# A nanobody on the charged face of a DUF4595 protein

This site posed a problem of mixed chemistry. On the target, a DUF4595 domain-containing protein from Flavobacterium, arginines and aspartates lay among aromatic side chains and polar loops, so a binder had to pay for displacing water while keeping like charges apart. Every structure and binding outcome here was computed, and none was measured.

Target sequence: MKRLSIVLGVAAIALLASCSNDEFVDTIDDSSSEIDGKLNPNAVLVKRIVATSNNGGSVTTDDYVYNGSKLSKVVSTDGRQVSYIYTGNLITERDYFNNNVLNSKELYEYNANNQLTTYKRINSSNTVTYKAVFSYNSDGTVTVNGYRGDVVSQSNMKVNRKIFFSNGKVSRMETYRTVNGSPVTEAHDFSYDTKNSPFKGILGFDKLTYHDIALNGNVNNVTSIAVSGVSAANSVSDQIQYTYNSGNYPVSANRGSVTFQYYY

Starting nanobody: EVQLLESGGGLVQPGGSLRLSCAASGRSLSDFPNAWFRQAPGKERELVSEIDPYDSTYYADSVKGRFTISRDNSKNTLYLQMNSLKPEDTAVYYCNARDSLVVFGINYWGQGTLVTVSS

This is the structural model for those sequences.
């Protein structure tokens, strides 16, 4: 069941045209990470995701460890681990470990409206290797300017993106690259179901929807991904099929040669 | 769907060198972490080296200083340069790419390429 809130700001003009399904509902969405700006103790939280590769039979298990609705860490059987650090209700740092060795950090900064403004990647030598700056455009798109190398002076601009939204979810990401000396626009186009994302209840994920291609903060599940503007060998469309429990959360997914199982 | 094809394995004497390649299709490798794993007979698969989208690298202690991971984004290809090879490096080597479109995403695996280090 989908509930729509009509209380939206200026960016809502495009969203209102997309969200004409006006359902009057007395019921609060008990699955969200926050209710009225407070932590939701009844949030549905994914505990484990098992990925099975049909090529070679590899199985990877990711365990999600929480403190309330705050994600503390994700531990993978492939030796990878990510730890999450909060400032208030916002994720401000992720620490990446390979075989229990800290490999890199990600730092997140937000404006007064809790919108992501700055992302930094720091390697194991404490050097900033990438910085992204997020600009919120009047047409409801987001411009991302990425800088590699000398991120202090921003002299090595390498990757720029533009993010498009439909119904409050990322509908398209454009990435502007140089490949073999020529400018290339790579596009990812996304479609969604109307069911609950396994990550919907995780506090702070909604602020990270577009920090990279991960799409972790969307409230619904991606059902298709179309990649274009690259070579023909890389211009593919992925379809993702789900099965759901009675709460409309995925219990399984199939994406090409990989099958997922979700545990709550 | 991402497909990964490894090549460059073979028989080499101790102290020798090999370069492994992993050609990718379906998605750009530059968008997510890429890795080499290996599995020796009778052992679990282990992470050997990783390179993230921002060119930060990781090496297992057993290979540090001898192996170098790299990526050529124009060819969508991951490499592992293996120098000063030892008999204990004998294993099937697997290319891995982690699609970050979902949290931790899909782990894509190649079929592997055999490296044998023996006199």
């Amino acid at each position: 069941m989908k509930r729509l809130s009509i209380v939206l700001g200026v960016a809502a003009i495009a969203l209102l045209a997309s969200c004409s399904n006006d359902e009057f509902v007395d019921t609060i969405d008990d699955s969200s990470s926050e209710i009225d700006g407070k932590l939701n103790p009844n949030a549905v939280l994914v505990k484990r995701i098992v990925a099975t590769s049909n090529n070679g039979g590899s199985v990877t298990t990711d365990d999600y460890v929480y403190n309330g609705s705050k994600l503390s860490k994700v531990v993978s059987t492939d030796g990878r681990q990510v730890s999450y650090i909060y400032t208030g209700n916002l994720i401000t740092e992720r620490d990446y470990f390979n075989n229990n060795v800290l490999n890199s950090k990600e730092l997140y900064e937000y404006n007064a409206n809790n919108q992501l403004t700055t992302y930094k990647r720091i390697n194991s030598s404490n050097t900033v290797t990438y910085k992204a700056v997020f600009s919120y455009n009047s047409d409801g798109t987001v411009t991302v300017n990425g800088y590699r190398g000398d991120v202090v002076s921003q002299s090595n601009m390498k990757v720029n993106r533009k993010i498009f939204f439909s119904n409050g979810k990322v509908s398209r990401m454009e990435t502007y690259r140089t490949v073999n000396g020529s400018p290339v626009t790579e596009a990812h186009d996304f479609s969604y179901d109307t069911k609950n994302s396994p990550f919907k209840g995780i506090l702070g994920f909604d602020k990270l929807t577009y920090h990279d291609i991960a799409l972790n903060g969307n409230v619904n599940n991606v059902t298709s991904i179309a990649v274009s503007g690259v070579s023909a060998a890389n211009s593919v469309s992925d379809q993702i099929q789900y099965t759901y429990n009675s709460g409309n959360y995925p219990v399984s997914a199939n994406r090409g040669s990989v099958t997922f199982q979700y545990y709550y | 769907e991402v497909q990964l094809l490894e090549s460059g394995g073979g028989l080499v004497q101790p102290g020798g060198s090999l370069r492994l390649s992993c050609a990718a299709s379906g998605r750009s490798l530059s968008d997510f972490p890429n890795a080499w794993f290996r599995q020796a007979p009778g052992k679990e698969r282990e992470l050997v080296s990783e390179i993230d989208p921002y060119d930060s690298t990781y090496y297992a202690d057993s290979v540090k200083g001898r192996f170098t991971i790299s990526r050529d984004n124009s060819k969508n290809t991951l490499y592992l340069q293996m120098n000063s090879l030892k008999p204990e490096d004998t294993a099937v080597y697997y290319c891995n790419a982690r699609d970050s479109l979902v949290v931790f995403g899909i782990n894509y695996w190649g079929q592997g390429t055999l490296v044998t280090v023996s006199s």

Residues are numbered sequentially along each chain, without an antibody numbering scheme. Each trial made two swaps in the nanobody's parent sequence, the best design up to that point, so their individual effects were not separated.

## CDR2 and CDR3 against the target's strands

Trial 1 combined P53G and S100K. The backbones of P53 and S100 had hydrogen-bonded to target R148 and A214, respectively. With these swaps, the binder was predicted to bind less avidly, and the parent sequence stayed. Both bonds vanished as the pose moved, and K100 only grazed target D212 and L215. Glycine may have loosened CDR2, while the lysine gained no firm partner.

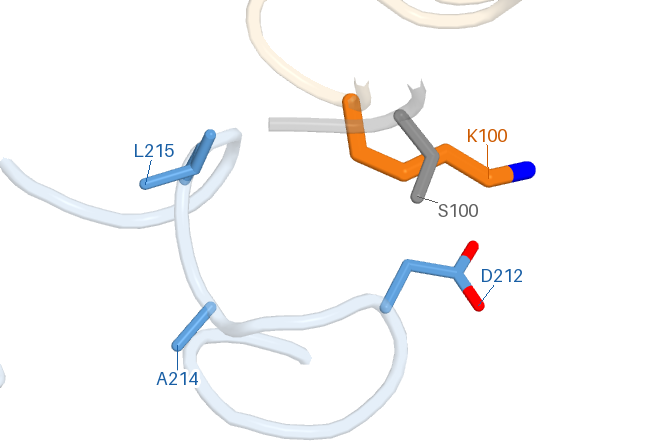
S100K near target D212, A214 and L215, with the old side chain gray, the new one orange and target residues blue. The close-ups each come from a single predicted structure, whose polar contacts are dashed; the discussion ignores those that don't recur across predictions.

Trial 2 tested Y58I and L101P. Y58 had rested on target N98 and hydrogen-bonded to N99, while L101 lay against target I213 and I225. Applied to this binder, the pair was predicted to be detrimental to binding and was dropped. I58 touched only target N103, and P101 turned to target Y96 and D212. Isoleucine has neither a ring nor a hydroxyl, which probably made it a poorer partner for asparagines.

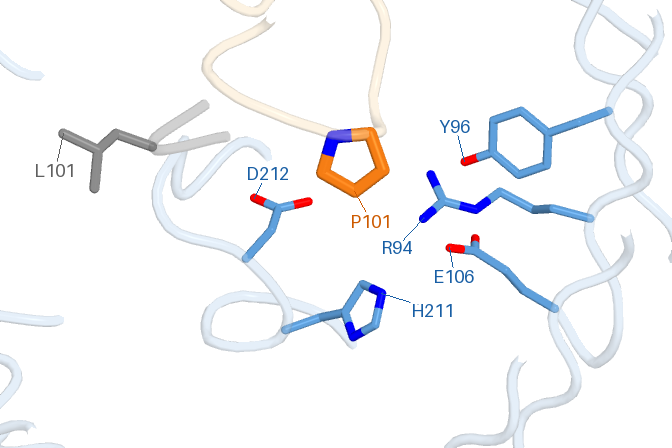
L101P near target R94, Y96 and D212, with the old binder laid onto the new pose.

Trial 3 introduced E50Q and V102A. E50 had formed a salt bridge with target R80 and a hydrogen bond with N98; V102 had merely brushed target A214. The swaps were expected to raise affinity, and both entered the parent sequence. Q50 hydrogen-bonded to R80, A102 had no lasting contact, and binder W109 gained a backbone bond to target N55. A neutral amide may have satisfied the arginine at a lower cost in shed water.

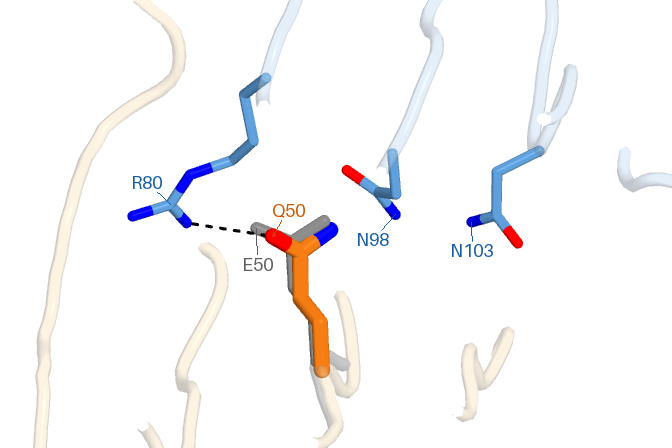
E50Q beside target R80, N98 and N103.

Trial 4 paired Y58N with L101W. Y58 had lain against target N98 and N99, hydrogen-bonding to the latter, while L101 now scarcely reached target N216. Our model estimated that the pair greatly diminished binding, so it was discarded. W101 nestled against target H188, F190 and I213, but N58 touched only target N103, and binder Q50 lost its bond to target R80. The new aromatic contacts apparently could not repay what the shifted pose gave up.

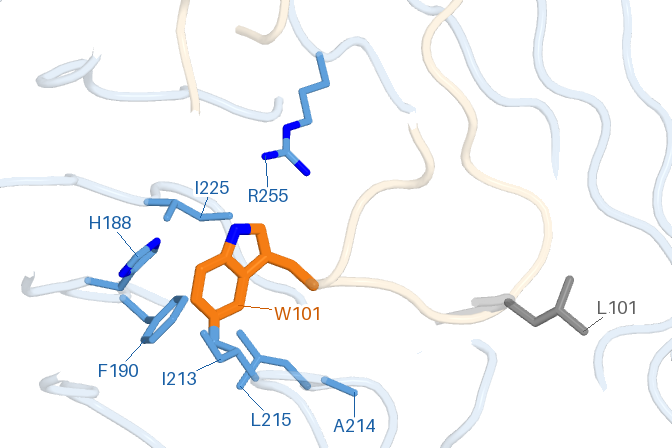
L101W among target H188, F190 and I213, with the old binder laid onto the new pose.

## CDR1 and the charged centre

Trial 5 made S28Y and L101A. S28 had only skimmed target N234, as L101 had target N216. With these swaps, the binder was predicted to bind more avidly, and both were carried forward. Y28 leaned on target R177 and N234 and formed a backbone hydrogen bond with N234. Binder G26 and R27 gained bonds to the backbone of the same target loop, at N234 and V236. The ring plausibly steadied this pairing, while A101, which hardly touched the target, may have spared CDR3 unneeded bulk.

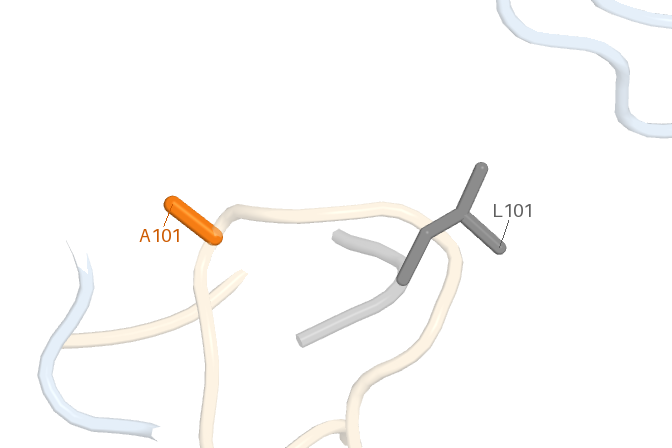
L101A, with the old binder laid onto the new pose and no target residue close enough to draw.

Trial 6 combined Q50E and R98N. Q50 had hydrogen-bonded to target R80. Binder R98 had formed a salt bridge with target D78 while pressing against the like-charged R80. Applied to this parent, the swaps were predicted to be severely detrimental to binding and were not kept. The restored glutamate did not recover its salt bridge, N98 in the binder barely reached R80, and several CDR1 backbone bonds broke. Leaving that arginine with fewer partners probably unsettled the pose.

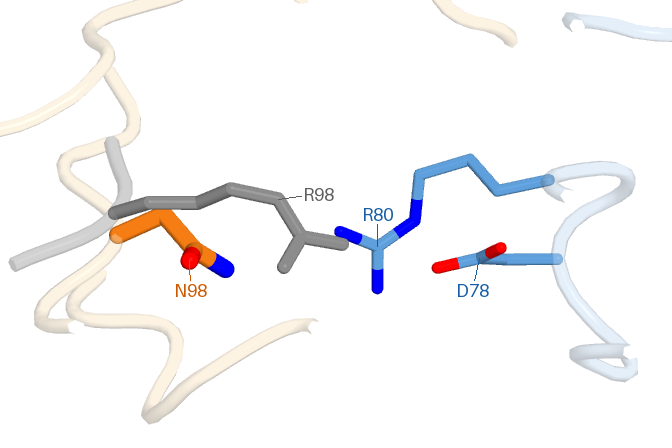
R98N near target D78 and R80.

Trial 7 tested D31Q and S100K. D31 had formed a salt bridge with target R177, despite the nearby E186, and S100 had hydrogen-bonded to target D212. The swaps were expected to lower affinity sharply, leaving the parent sequence unchanged. Q31 bonded to target E186 and H188 instead. K100 gained a salt bridge with D212 but sat near the positive target R121. CDR1 also lost backbone bonds, suggesting that the aspartate had helped hold it in place.

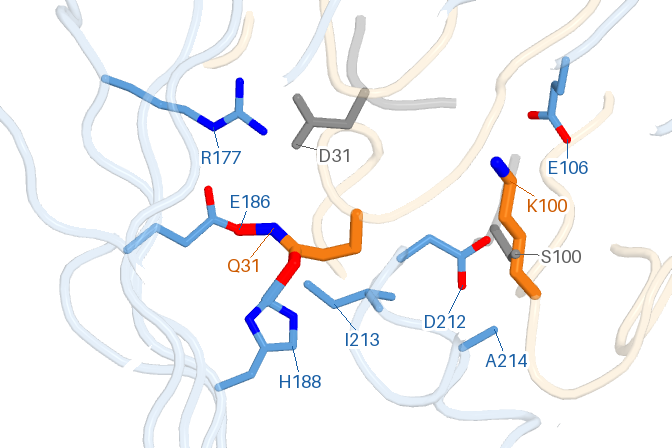
D31Q and S100K near target R177, E186, H188 and D212.

Trial 8 introduced Y54F and S100D. Y54 had rested on target R121 and Y130, and S100 still bonded to target D212. Our model estimated that the pair diminished binding, and it was set aside. F54 kept both ring contacts, whereas D100 lost the hydrogen bond and only brushed target I213. Repulsion from D212 was a plausible cause, although it did not readily explain why CDR1 lost backbone bonds too.

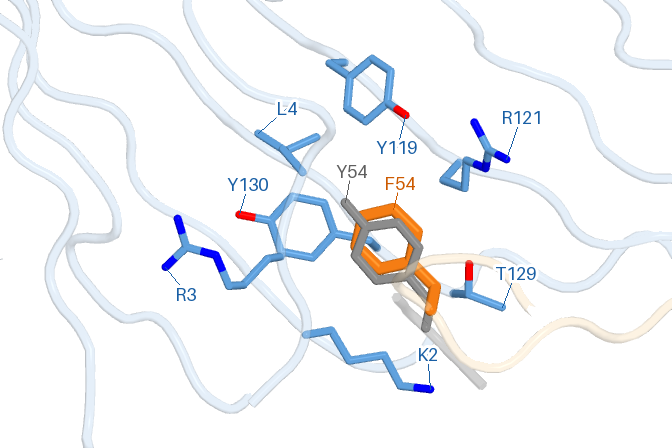
Y54F beside target R121, T129 and Y130.

Trial 9 paired R98K with A102G. R98 had still been bridging to target D78 and crowding target R80, while A102 lay against target D212. With these swaps, the binder was predicted to bind more avidly, and this became the parent sequence. K98 made no persistent contact, and G102 only grazed target Y96. The gains came nearby: binder V103 settled on target V74, and binder F104 on target Y64 and Y84. A more flexible CDR3, perhaps relieved of arginine crowding, may have reached this hydrophobic patch more easily.

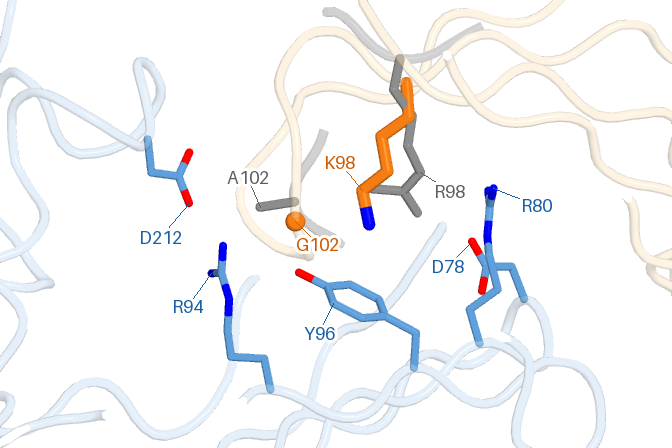
R98K and A102G near target D78, R80, Y96 and D212.

## The flanking loops and the strand around target R255

Trial 10 made Y28D and A35G. Y28 had lain on target R177 and N234, with a backbone bond to N234; A35 had scarcely touched target R80. Applied to this binder, the swaps were predicted to be highly detrimental to binding and were dropped. G35 had no regular contact. D28 found a salt bridge with target R3, but CDR1's backbone pairing with target A233, N234 and V236 came apart, consistent with the ring having supported it.

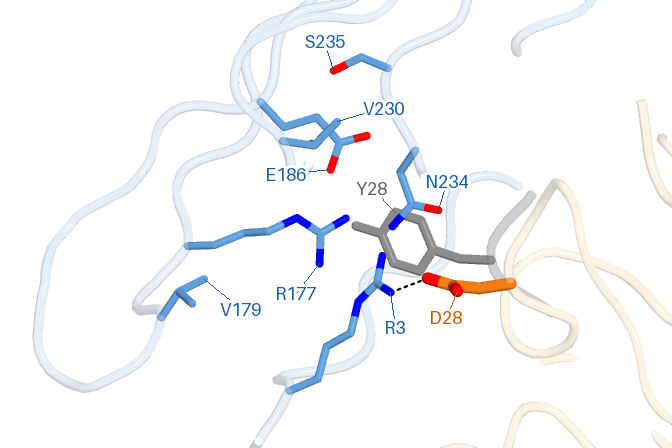
Y28D near target R3, R177 and N234.

Trial 11 combined G26L and Y54F. The G26 backbone had bonded to target A233 and V236, and Y54 had touched target R121, T129, Y130 and K158. The swaps were expected to lower affinity, so the parent sequence stood. F54 retained only R121 and Y130. L26 rested on V236 without glycine's hydrogen bonds, and binder R27 and Y28 lost backbone bonds too. Close pairing here may have required a backbone shape that glycine adopts most easily.

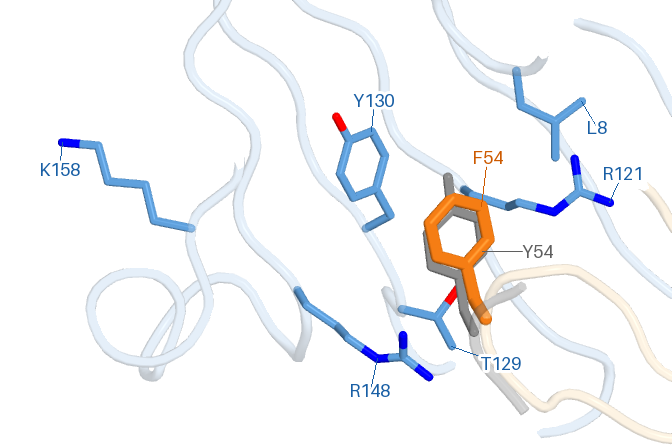
Y54F near target R121, T129, Y130 and K158.

Trial 12 tested G102A and Y108R. G102 had just reached target Y96, while Y108 lay on target S257 and V258. Our model estimated that binding was essentially unchanged, and the parent sequence was retained. A102 found no stable contact. R108 kept V258 and bonded to the backbone of target R255, though near its positive charge. New contacts from binder E1 to target G256 and S257 may have offset the loss of CDR1's backbone bonds to target N234.

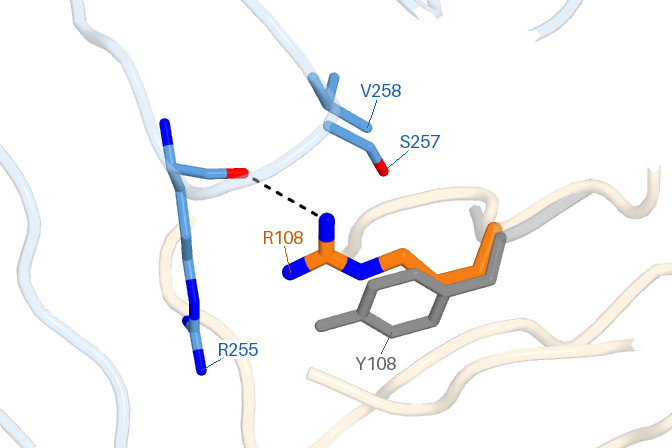
Y108R beside target R255, S257 and V258.

Trial 13 introduced G26Y and I106L. G26 had paired with the backbone of target A233 and V236, and I106 had fitted against target R255, V258 and F260. With these swaps, the binder was predicted to bind less avidly, and neither was kept. Y26 touched V236 without the backbone bonds, binder R27 lost its salt bridge to target D238, and L106 retained only R255. Bulk at position 26 and altered branching at 106 could each have spoiled the fit.

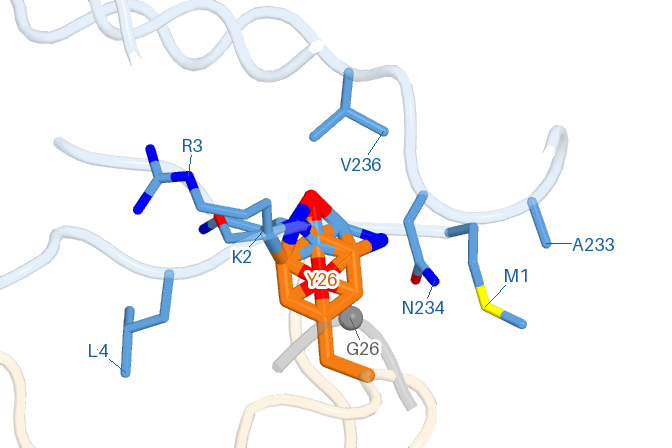
G26Y near target A233, N234 and V236.

Trial 14 paired Y58H with I106D. Y58 had covered target N98, N99 and N103, hydrogen-bonding to N99; I106 had touched target R255, V258 and F260. Applied to this binder, the pair was predicted to be strongly detrimental to binding and was discarded. H58 lost N99. D106 formed a salt bridge with R255 but abandoned both hydrophobic neighbours, and CDR1 again lost backbone bonds. One ion pair was probably poor compensation for that nonpolar contact.

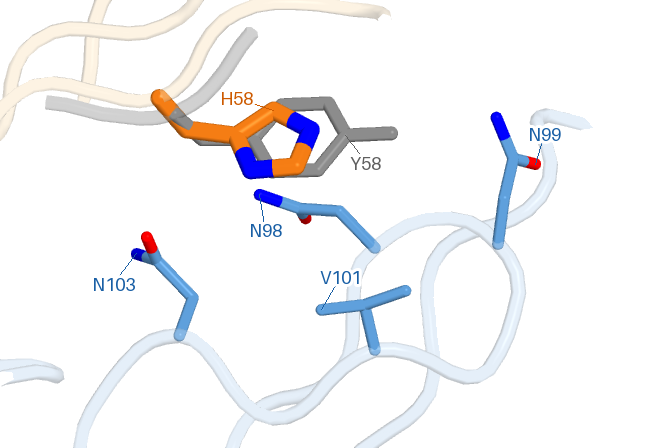
Y58H beside target N98, N99 and N103.

Trial 15 made G26Y and P53L. G26 had bonded to target A233 and V236, while P53 had only brushed target K158. The swaps were expected to lower affinity and were not adopted. L53 gained a backbone bond to target R148, and binder D55 a salt bridge with it. Yet Y26 again displaced the CDR1 backbone pairing, or at least coincided with its loss, which likely outweighed those gains.

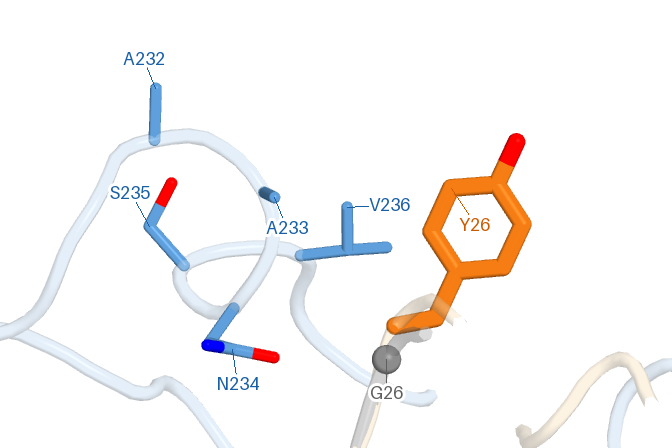
G26Y beside the target loop from A232 to V236.

## The whole interface

The best design came from trial 9. It carried S28Y, E50Q, R98K, L101A and V102G, and was predicted to bind far better than the starting nanobody, with a confidently modelled interface.

Final nanobody: EVQLLESGGGLVQPGGSLRLSCAASGRYLSDFPNAWFRQAPGKERELVSQIDPYDSTYYADSVKGRFTISRDNSKNTLYLQMNSLKPEDTAVYYCNAKDSAGVFGINYWGQGTLVTVSS

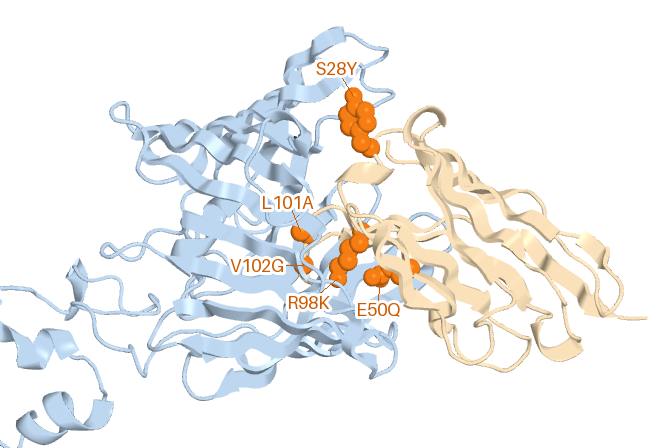
The final complex, with the target pale blue, the binder pale orange and side chains that differ from the start as orange spheres.

For this target, the predictions favored a CDR1 that paired with the backbone of target A233, N234 and V236, using glycine at binder position 26 and tyrosine at 28. The preferred designs kept binder R27, D31, D52 and D99 opposite target D238, R177, R121 and R255, respectively. Around target R80, they used neutral amides at binder positions 50, 96 and 107, with lysine at 98.

They also favored tyrosines at binder positions 54 and 58, and small residues at 101 and 102. Binder V103 and F104 covered the hydrophobic patch around target Y64, V74 and Y84, while I106 fitted against target V258 and F260.

The predictions argued against bulk at binder position 26, either charge at 100, and trading the side chains at 28 or 106 for a salt bridge. Since the swaps came in pairs, these preferences remained inferences about each position.